The target, a DUF3168 domain-containing protein: MSVRENIASNLLSVISAISSPDIIKATRQPFQLDELSDKQYPAVIVQTSEETREDQELGDGARTRIGTIDFVILGFVKGAEVNIDTKRNELITAIETALESDITRSSNALDTEVTSVETDEGTLFPIGGIRMVVRCTYEFQAGTP

The starting design, a 63-residue minibinder: GPSPSSARNRSAALKFLEVVQVLDEESRREAERLAERFIEDGDPNAFYDLIRLYKRGRRALAQ

Structure prediction before any mutation:
């Protein structure tokens, strides 16, 4: 499998293992919000997004390239007016903490960074939505990504 | 008639489209396409693209 695919698989695995809050549905397959039952929250989608690649000029040897890839994490919680913002923030923190435990994506990446966090700003109530962008950098040899 | 989820999606989208009116014509047309996908399909990616245009509209109104 490619380094890119190993990173994506690791992100899903790490998020699926979160237990506080317990992630009921975690997937890389897009779903429509109308498809979720009340029992499927919290729900998370991990999506592979844009990637850029650059040559890393080195001395003797095979050409090493650097890939910088973004993943979009969409998260959804359900709750009451009094606690929905807290539930959004708890899910964000749980994802950040889980990803920070190993920034290498099980030795597939040089780094993992959360580069942006957005919320639904209350517009989906009683659903609370979050969107995180996670940037990973990794090395690969030209022709074998 | 429309489902409760579709009504929620429509209500949210209409609020965003009202604010987006201050943006250029291309952005307004894009917002309408995104709103249609969100209302009809409940597409969460369309929702977040639309909210980013809404935030641009809010910033323009604040200036």
């Amino acid at each position: 499998m490619s380094v890119r695919e190993n990173i994506a698989s690791n992100l899903l695995s790490v998020i699926s293992a979160i237990s506080s809050p317990d992630i009921i549905k975690a997937t890389r397959q897009p779903f429509q919000l109308d498809e979720l039952s009340d029992k499927q929250y919290p729900a998370v989608i991990v999506q592979t997004s844009e990637e850029t690649r650059e040559d890393q000029e080195l001395g003797d040897g095979a050409r090493t390239r650097i890939g910088t890839i973004d993943f979009v994490i969409l998260g959804f919680v359900k709750g009451a007016e009094v606690n929905i913002d807290t539930k959004r923030n708890e899910l964000i923190t749980a994802i950040e903490t889980a990803l920070e435990s190993d920034i290498t994506r099980s030795s597939n990446a040089l780094d993992t960074e959360v580069t942006s966090v957005e919320t639904d700003e209350g517009t989906l109530f009683p659903i609370g939505g979050i969107r995180m962008v996670v940037r990973c950098t990794y090395e690969f040899q030209a022709g074998t990504p | 008639g429309p489902s409760p989820s579709s009504a929620r999606n429509r209500s949210a989208a209409l609020k965003f489209l009202e604010v987006v009116q201050v943006l250029d014509e291309e952005s307004r047309r894009e917002a309408e396409r995104l709103a249609e996908r969100f209302i009809e399909d409940g597409d969460p990616n369309a929702f977040y693209d639309l909210i980013r245009l809404y935030k641009r509209g809010r910033r323009a109104l604040a200036q």

The site lay across the target's strands, where nonpolar Leu74 and Phe76 sat near polar Gln47, Glu118 and Arg131. It was bordered by a target loop carrying Asp120, Glu121, Thr123 and Leu124, and by the stretch from Gln32 to Asp34. The binder met it mainly through helix 3, with helix 1 reaching the loop.

All structures and binding effects here were computed, not measured, and may be mistaken. Each mutant was built on and compared with the reference, the best design up to that point.

## Mutant 1: N45M

Asn45, on binder helix 3, only grazed target Gln47 and Leu74. Methionine there was predicted to impair binding, and the starting design remained the reference. The mutant could not be placed reliably on the target, so its contacts were unknown. Possibly a long nonpolar side chain was a poor neighbor for target Gln47.

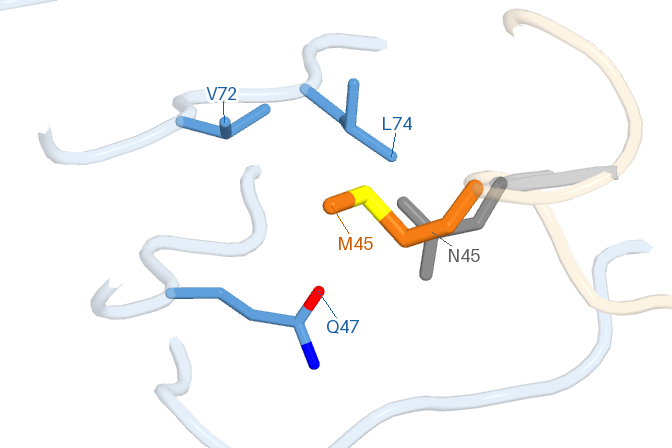
N45M near target Gln47, Val72 and Leu74, with the old side chain gray, the new one orange and target residues blue. In every panel, a dashed line is a polar contact in that particular model; the description keeps to bonds found in a majority of the models.

## Mutant 2: R52D

Arg52 of binder helix 3 formed a salt bridge with target Glu118 but lay near the like-charged Arg131. Reversing its charge left predicted affinity about the same, and arginine stayed. Asp52 paired with target Arg131, as did binder Asp49, but now faced Glu118. Between opposite charges, either residue probably met both attraction and repulsion.

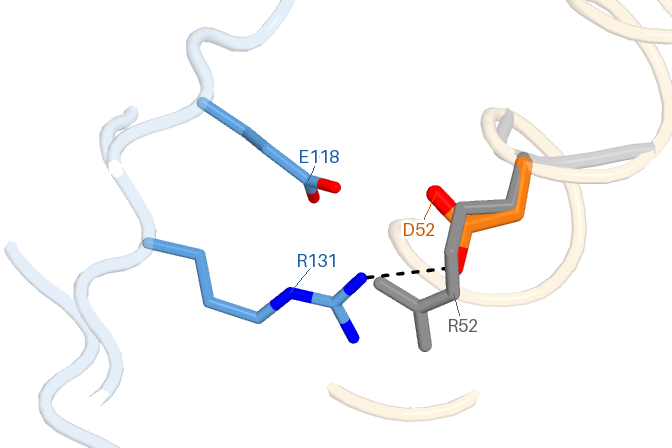
R52D with target Glu118 and Arg131.

## Mutant 3: D41E

Asp41, on binder helix 2, made marginal contact with target Gln32. Glutamate was predicted to be tolerated, without a gain, and was not kept. The longer side chain merely brushed target Gln32 and Asp34, apparently finding no firm partner.

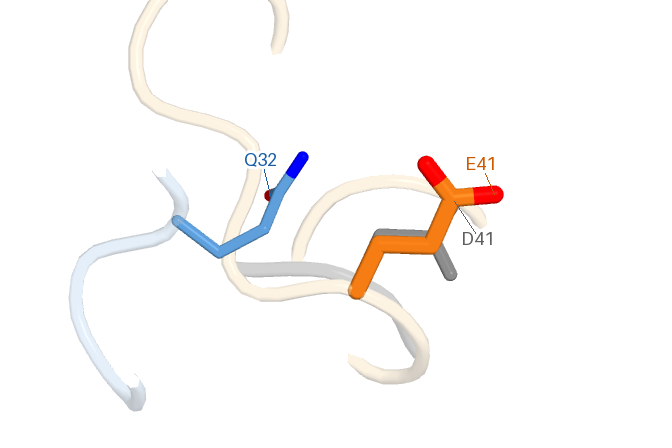
D41E beside target Gln32.

## Mutant 4: P44L

Pro44, early in binder helix 3, rested against target Leu74 and Phe76. Predicted affinity increased with leucine, and this mutant became the reference. Leu44 touched the same residues, but its larger, branched side chain may have covered the nonpolar patch more fully. Contacts also appeared elsewhere, including binder Ser5 with target Asp34 and binder Tyr48 with target Thr119.

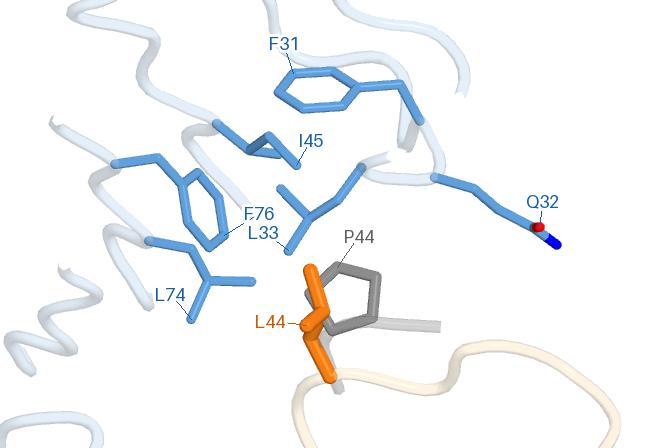
P44L among target Phe31, Gln32, Leu33, Ile45, Leu74 and Phe76.

## Mutant 5: R8M+N45W

In the reference, Arg8 of binder helix 1 lay against target Leu124, and binder Asn45 now hydrogen-bonded to target Gln47 and Arg131. The two mutations together were predicted to be damaging and were dropped. No trustworthy model of the complex emerged. Bulky tryptophan could hardly have reproduced asparagine's hydrogen bonds, though neither mutation was tested alone.

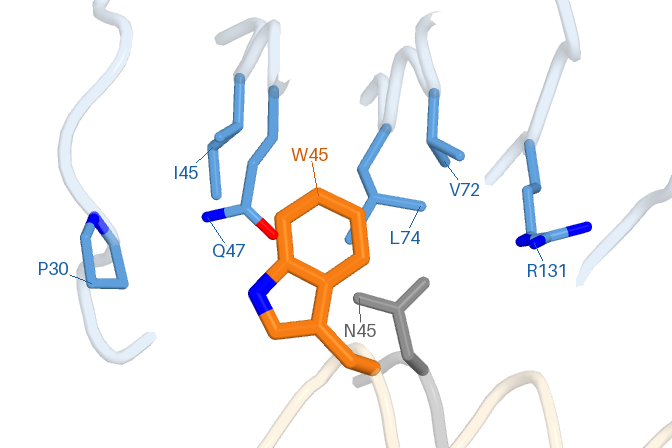
N45W with target Gln47, Val72, Leu74 and Arg131.

## Mutant 6: Y48F

Tyr48 of binder helix 3 contacted target Leu74, Glu118, Thr119, Ile130 and Arg131, and hydrogen-bonded to the Ile130 backbone. Removing its hydroxyl was predicted to improve binding greatly, and Y48F joined P44L in the reference.

Phe48 nestled against target Leu74, Asp120, Gly129, Ile130 and Arg131. That arginine also gained a backbone hydrogen bond with binder Asn45 and a salt bridge with binder Asp49. A buried hydroxyl must shed water and needs precise geometry, so its hydrogen bond may have cost more than it returned. The plain ring probably settled more comfortably onto the strands.

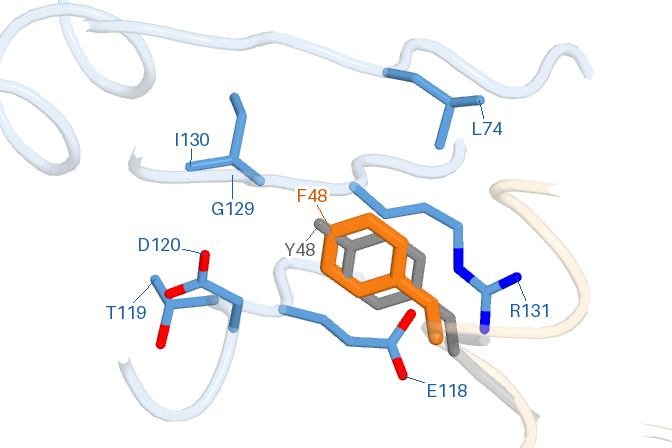
Y48F with target Leu74, Glu118 to Asp120, and Gly129 to Arg131.

## Mutant 7: N9L+N45T+F48W

Asn9 of binder helix 1 had no lasting target contact. Binder Asn45 bonded to target Gln47 and Arg131, and binder Phe48 lay on the strands. Predicted affinity decreased sharply, and the reference stood.

Leu9 reached target Leu33, and Trp48 spread onto target Glu118 and Thr119. However, Thr45 bonded only to target Gln47, and binder Asp49 lost its salt bridge with target Arg131. The larger ring, the threonine or both may have disturbed the network around that arginine.

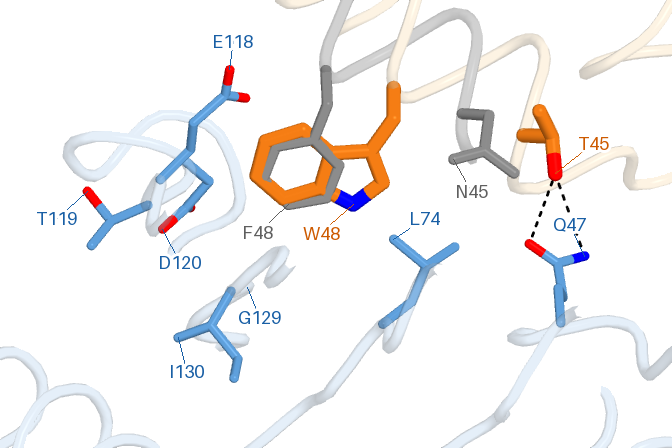
N45T+F48W with target Gln47, Leu74, Glu118 to Asp120, Gly129 and Ile130.

## Mutant 8: N9R+D49Y

Binder Asn9 again lacked a partner, while Asp49 on helix 3 paired with target Arg131. This combination was predicted to impair binding and was set aside. Arg9 formed a salt bridge with target Asp34. Tyr49 leaned on and hydrogen-bonded to target Arg131, which lost its backbone hydrogen bond with binder Asn45. The new charge pair perhaps failed to repay the losses at Arg131.

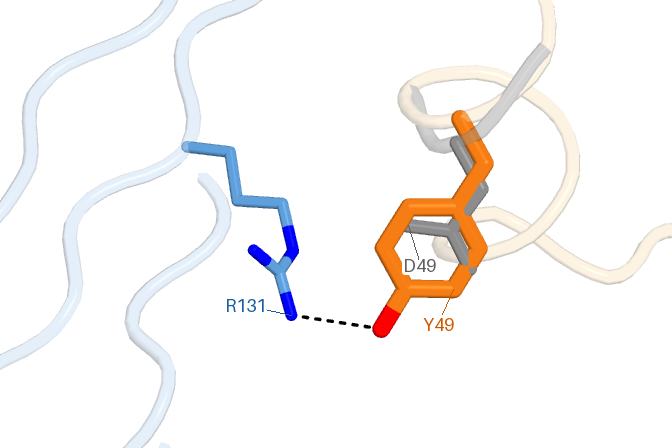
D49Y beside target Arg131.

## Mutant 9: I51T+K55M

On binder helix 3, Ile51 touched target Asp120 and Lys55 formed a salt bridge with target Glu121. Predicted affinity hardly moved, so neither mutation was retained. Both new side chains rested against target Glu121. Either the salt bridge was worth little, as is common near solvent, or new contacts offset its loss.

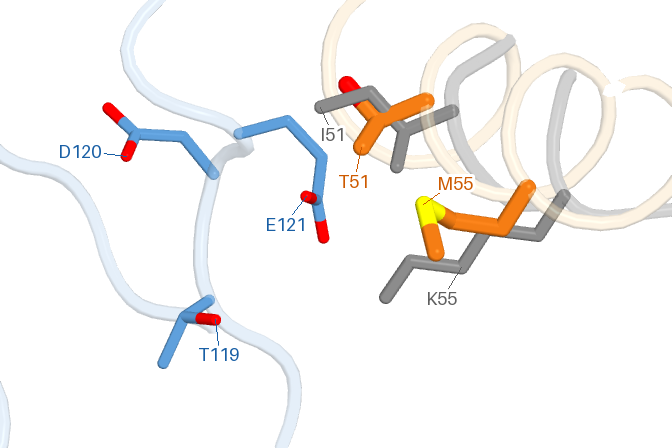
I51T+K55M with target Thr119, Asp120 and Glu121.

## Mutant 10: F47Y+I51D

Phe47 of binder helix 3 lay against target Asp120 and Leu124, and binder Ile51 also touched Asp120. Making both more polar was predicted to be advantageous, and the pair entered the reference.

Tyr47 preserved the ring contacts and added hydrogen bonds to target Asp120 and Thr123. Asp51 bonded to the backbone of target Glu121. Satisfying the loop's polar groups plausibly outweighed placing another acid nearby, although the credit could not be divided. Unlike the hydroxyl at binder position 48, this one had polar side chains as partners.

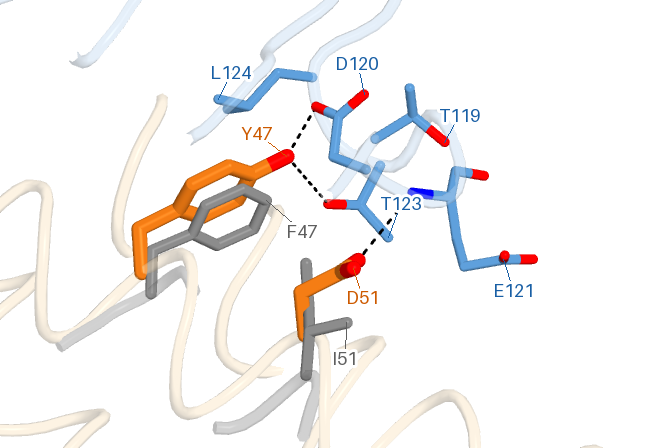
F47Y+I51D with target Thr119, Asp120, Glu121, Thr123 and Leu124.

## Mutant 11: R58M

Arg58, late in binder helix 3, only skimmed target Glu121 in this reference. Methionine was predicted to be neutral and was not adopted. Met58 had no persistent contact, while binder Lys55 gained a salt bridge with target Glu121, suggesting that the two basic residues could cover for each other.

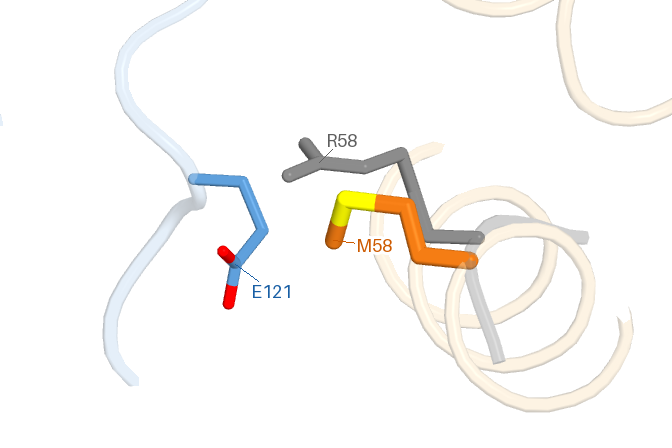
R58M near target Glu121.

## Mutant 12: Y47W

Binder Tyr47 hydrogen-bonded to target Asp120 and Thr123 and touched Leu124. With tryptophan, predicted affinity decreased, so tyrosine stayed. Trp47 additionally reached target Phe76 and Gly129 and still bonded to Thr123, but the hydrogen bond to Asp120 was gone. Covering a carboxylate without giving it a donor probably cost more than the added packing supplied.

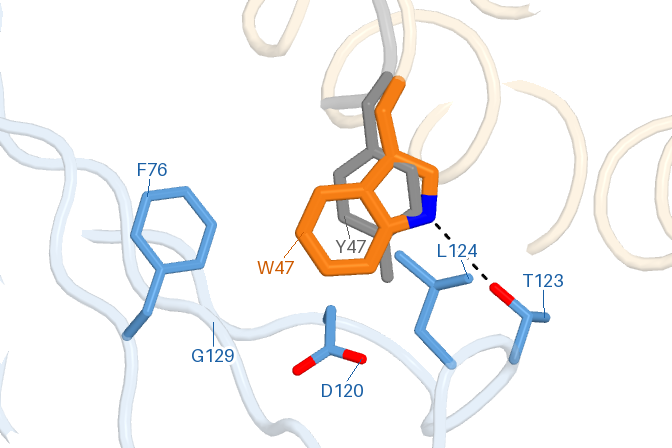
Y47W among target Phe76, Asp120, Thr123, Leu124 and Gly129.

## Mutant 13: R8F+F16M+D51Q

On binder helix 1, Arg8 touched target Leu124 and Ile127, and Phe16 touched target Thr123. Binder Asp51 lay against target Asp120 and Glu121, bonding to the latter's backbone. The triple mutant was predicted to improve binding and became the reference.

Phe8 contacted target Asp34 and Leu124, and Met16 remained on target Thr123. Gln51 kept the backbone bond and added a hydrogen bond to Thr123. A neutral amide may have eased repulsion from the acidic loop, and a nonpolar ring may have suited Leu124, but no variant separated these effects.

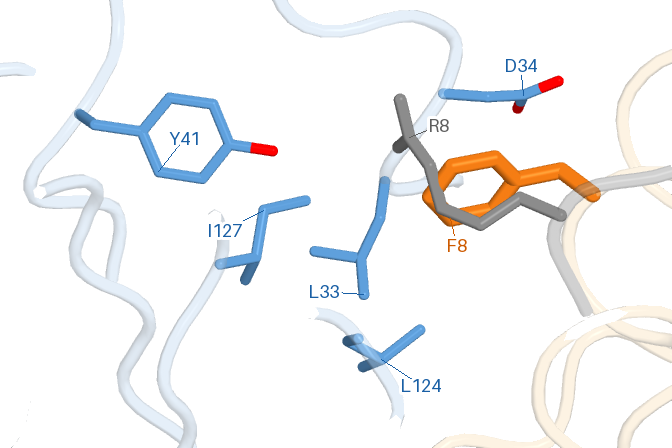
R8F with target Leu33, Asp34, Tyr41, Leu124 and Ile127.

## Mutant 14: S5K

Ser5 of binder helix 1 touched target Gln32 and hydrogen-bonded to Asp34. Lysine was predicted to leave binding essentially unchanged and was not carried forward. Lys5 held no steady contact, which suggested that the serine's bonds contributed little.

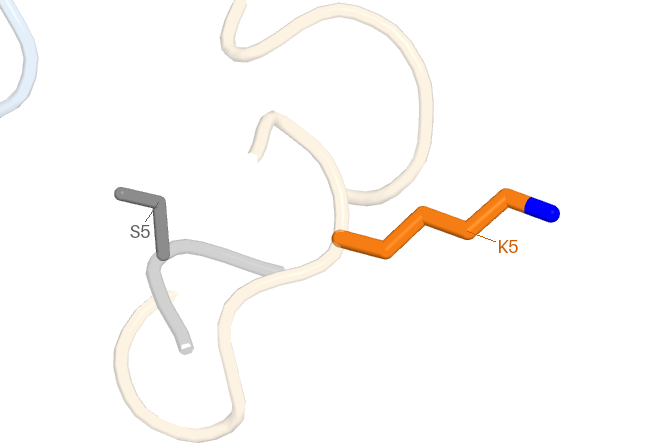
S5K, with the old binder overlaid on the new pose and no target residue near enough to draw.

## Mutant 15: D41G+K55Y+R58H

Binder Asp41 scarcely reached target Gln32. Binder Lys55 bonded to the backbone of target Thr119 and touched Glu121, which now formed a salt bridge with binder Arg58. Replacing all three was predicted to be damaging, and the reference was retained.

Gly41 remained marginal, Tyr55 kept only the contact with target Glu121, and His58 had no stable partner. Since Lys55 and Arg58 had each been replaced without an evident penalty, losing both charges beside the acidic loop was a plausible cause. Glycine might also have loosened helix 2.

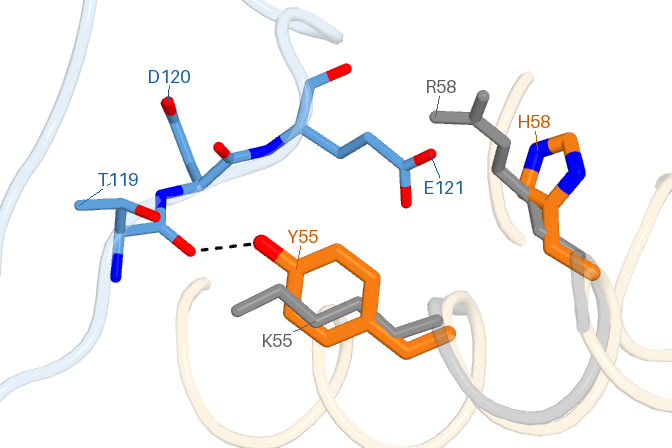
K55Y+R58H with target Thr119, Asp120 and Glu121.

## Mutant 16: A12M+M16R+N45E

On binder helix 1, Ala12 touched target Leu124 and Met16 touched target Thr123, while binder Asn45 bonded to target Gln47 and Arg131. These mutations were predicted to impair binding severely, and none was kept.

Met12 still met target Leu124, but binder Phe8 lost that contact. Arg16 hydrogen-bonded to target Thr123. Glu45 traded asparagine's hydrogen bonds for a salt bridge with target Arg131, while binder Asp49 lost its own. Competition for Arg131 and crowding at Leu124 may both have contributed.

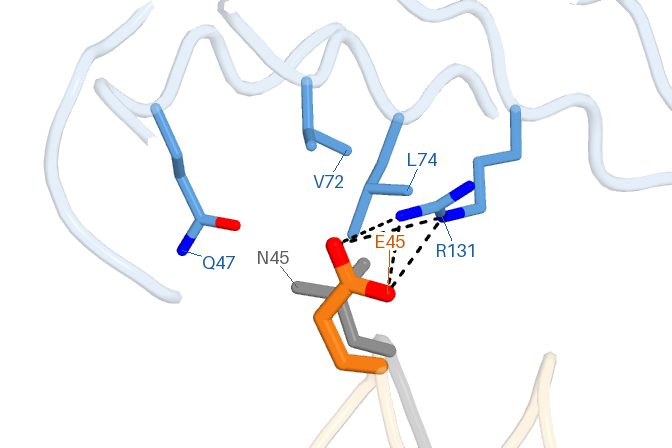
N45E with target Gln47, Val72, Leu74 and Arg131.

## Mutant 17: D41A

Binder Asp41 still lay at the fringe of the site, by target Gln32. Alanine made no appreciable difference to predicted affinity, and the reference stayed. Ala41 was equally peripheral, consistent with a position that added little to the interface.

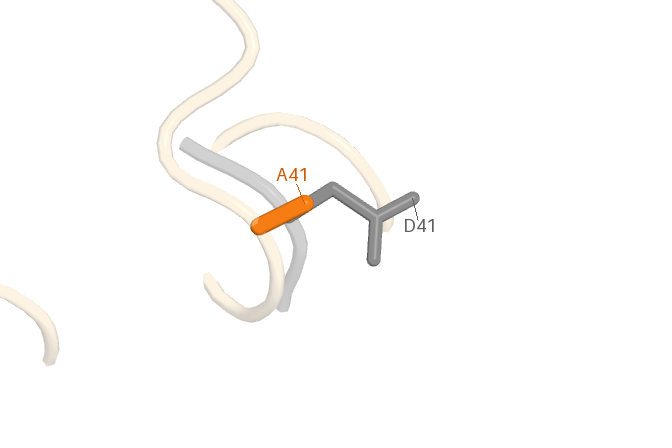
D41A, with no target residue close enough to show.

## What the predictions favored

The best design was mutant 13, which carried R8F+F16M+P44L+F47Y+Y48F+I51Q relative to the start. Its predicted binding was far better, and its interface was modelled with confidence.

Its sequence: GPSPSSAFNRSAALKMLEVVQVLDEESRREAERLAERFIEDGDLNAYFDLQRLYKRGRRALAQ

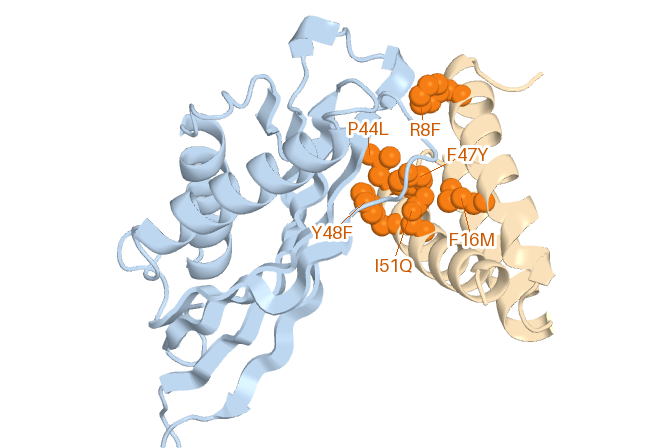
The final complex, with the target pale blue, the binder pale orange and side chains that differ from the start as orange spheres.

The predictions favored an interface carried by binder helix 3. Its nonpolar center was leucine at 44, against target Leu33 and Phe76, and phenylalanine at 48, on the strands. Around these, binder Asn45 and Asp49 engaged target Arg131, with Asn45 also bonding to target Gln47. The target's acidic loop was best served by tyrosine at binder position 47, a hydrogen-bonding residue such as glutamine at 51, and probably a positive charge at 55 or 58. On helix 1, nonpolar Phe8, Ala12 and Met16 covered target Thr123 and Leu124, though their separate contributions were unresolved.

Binder positions 5, 41 and 52 were indifferent to the single mutations tried. The predictions disfavored a hydroxyl at 48, tryptophan at 47 and possibly at 48, and every mutant that replaced Asn45. At these central positions, matching the target's polar groups appeared to matter more than adding bulk.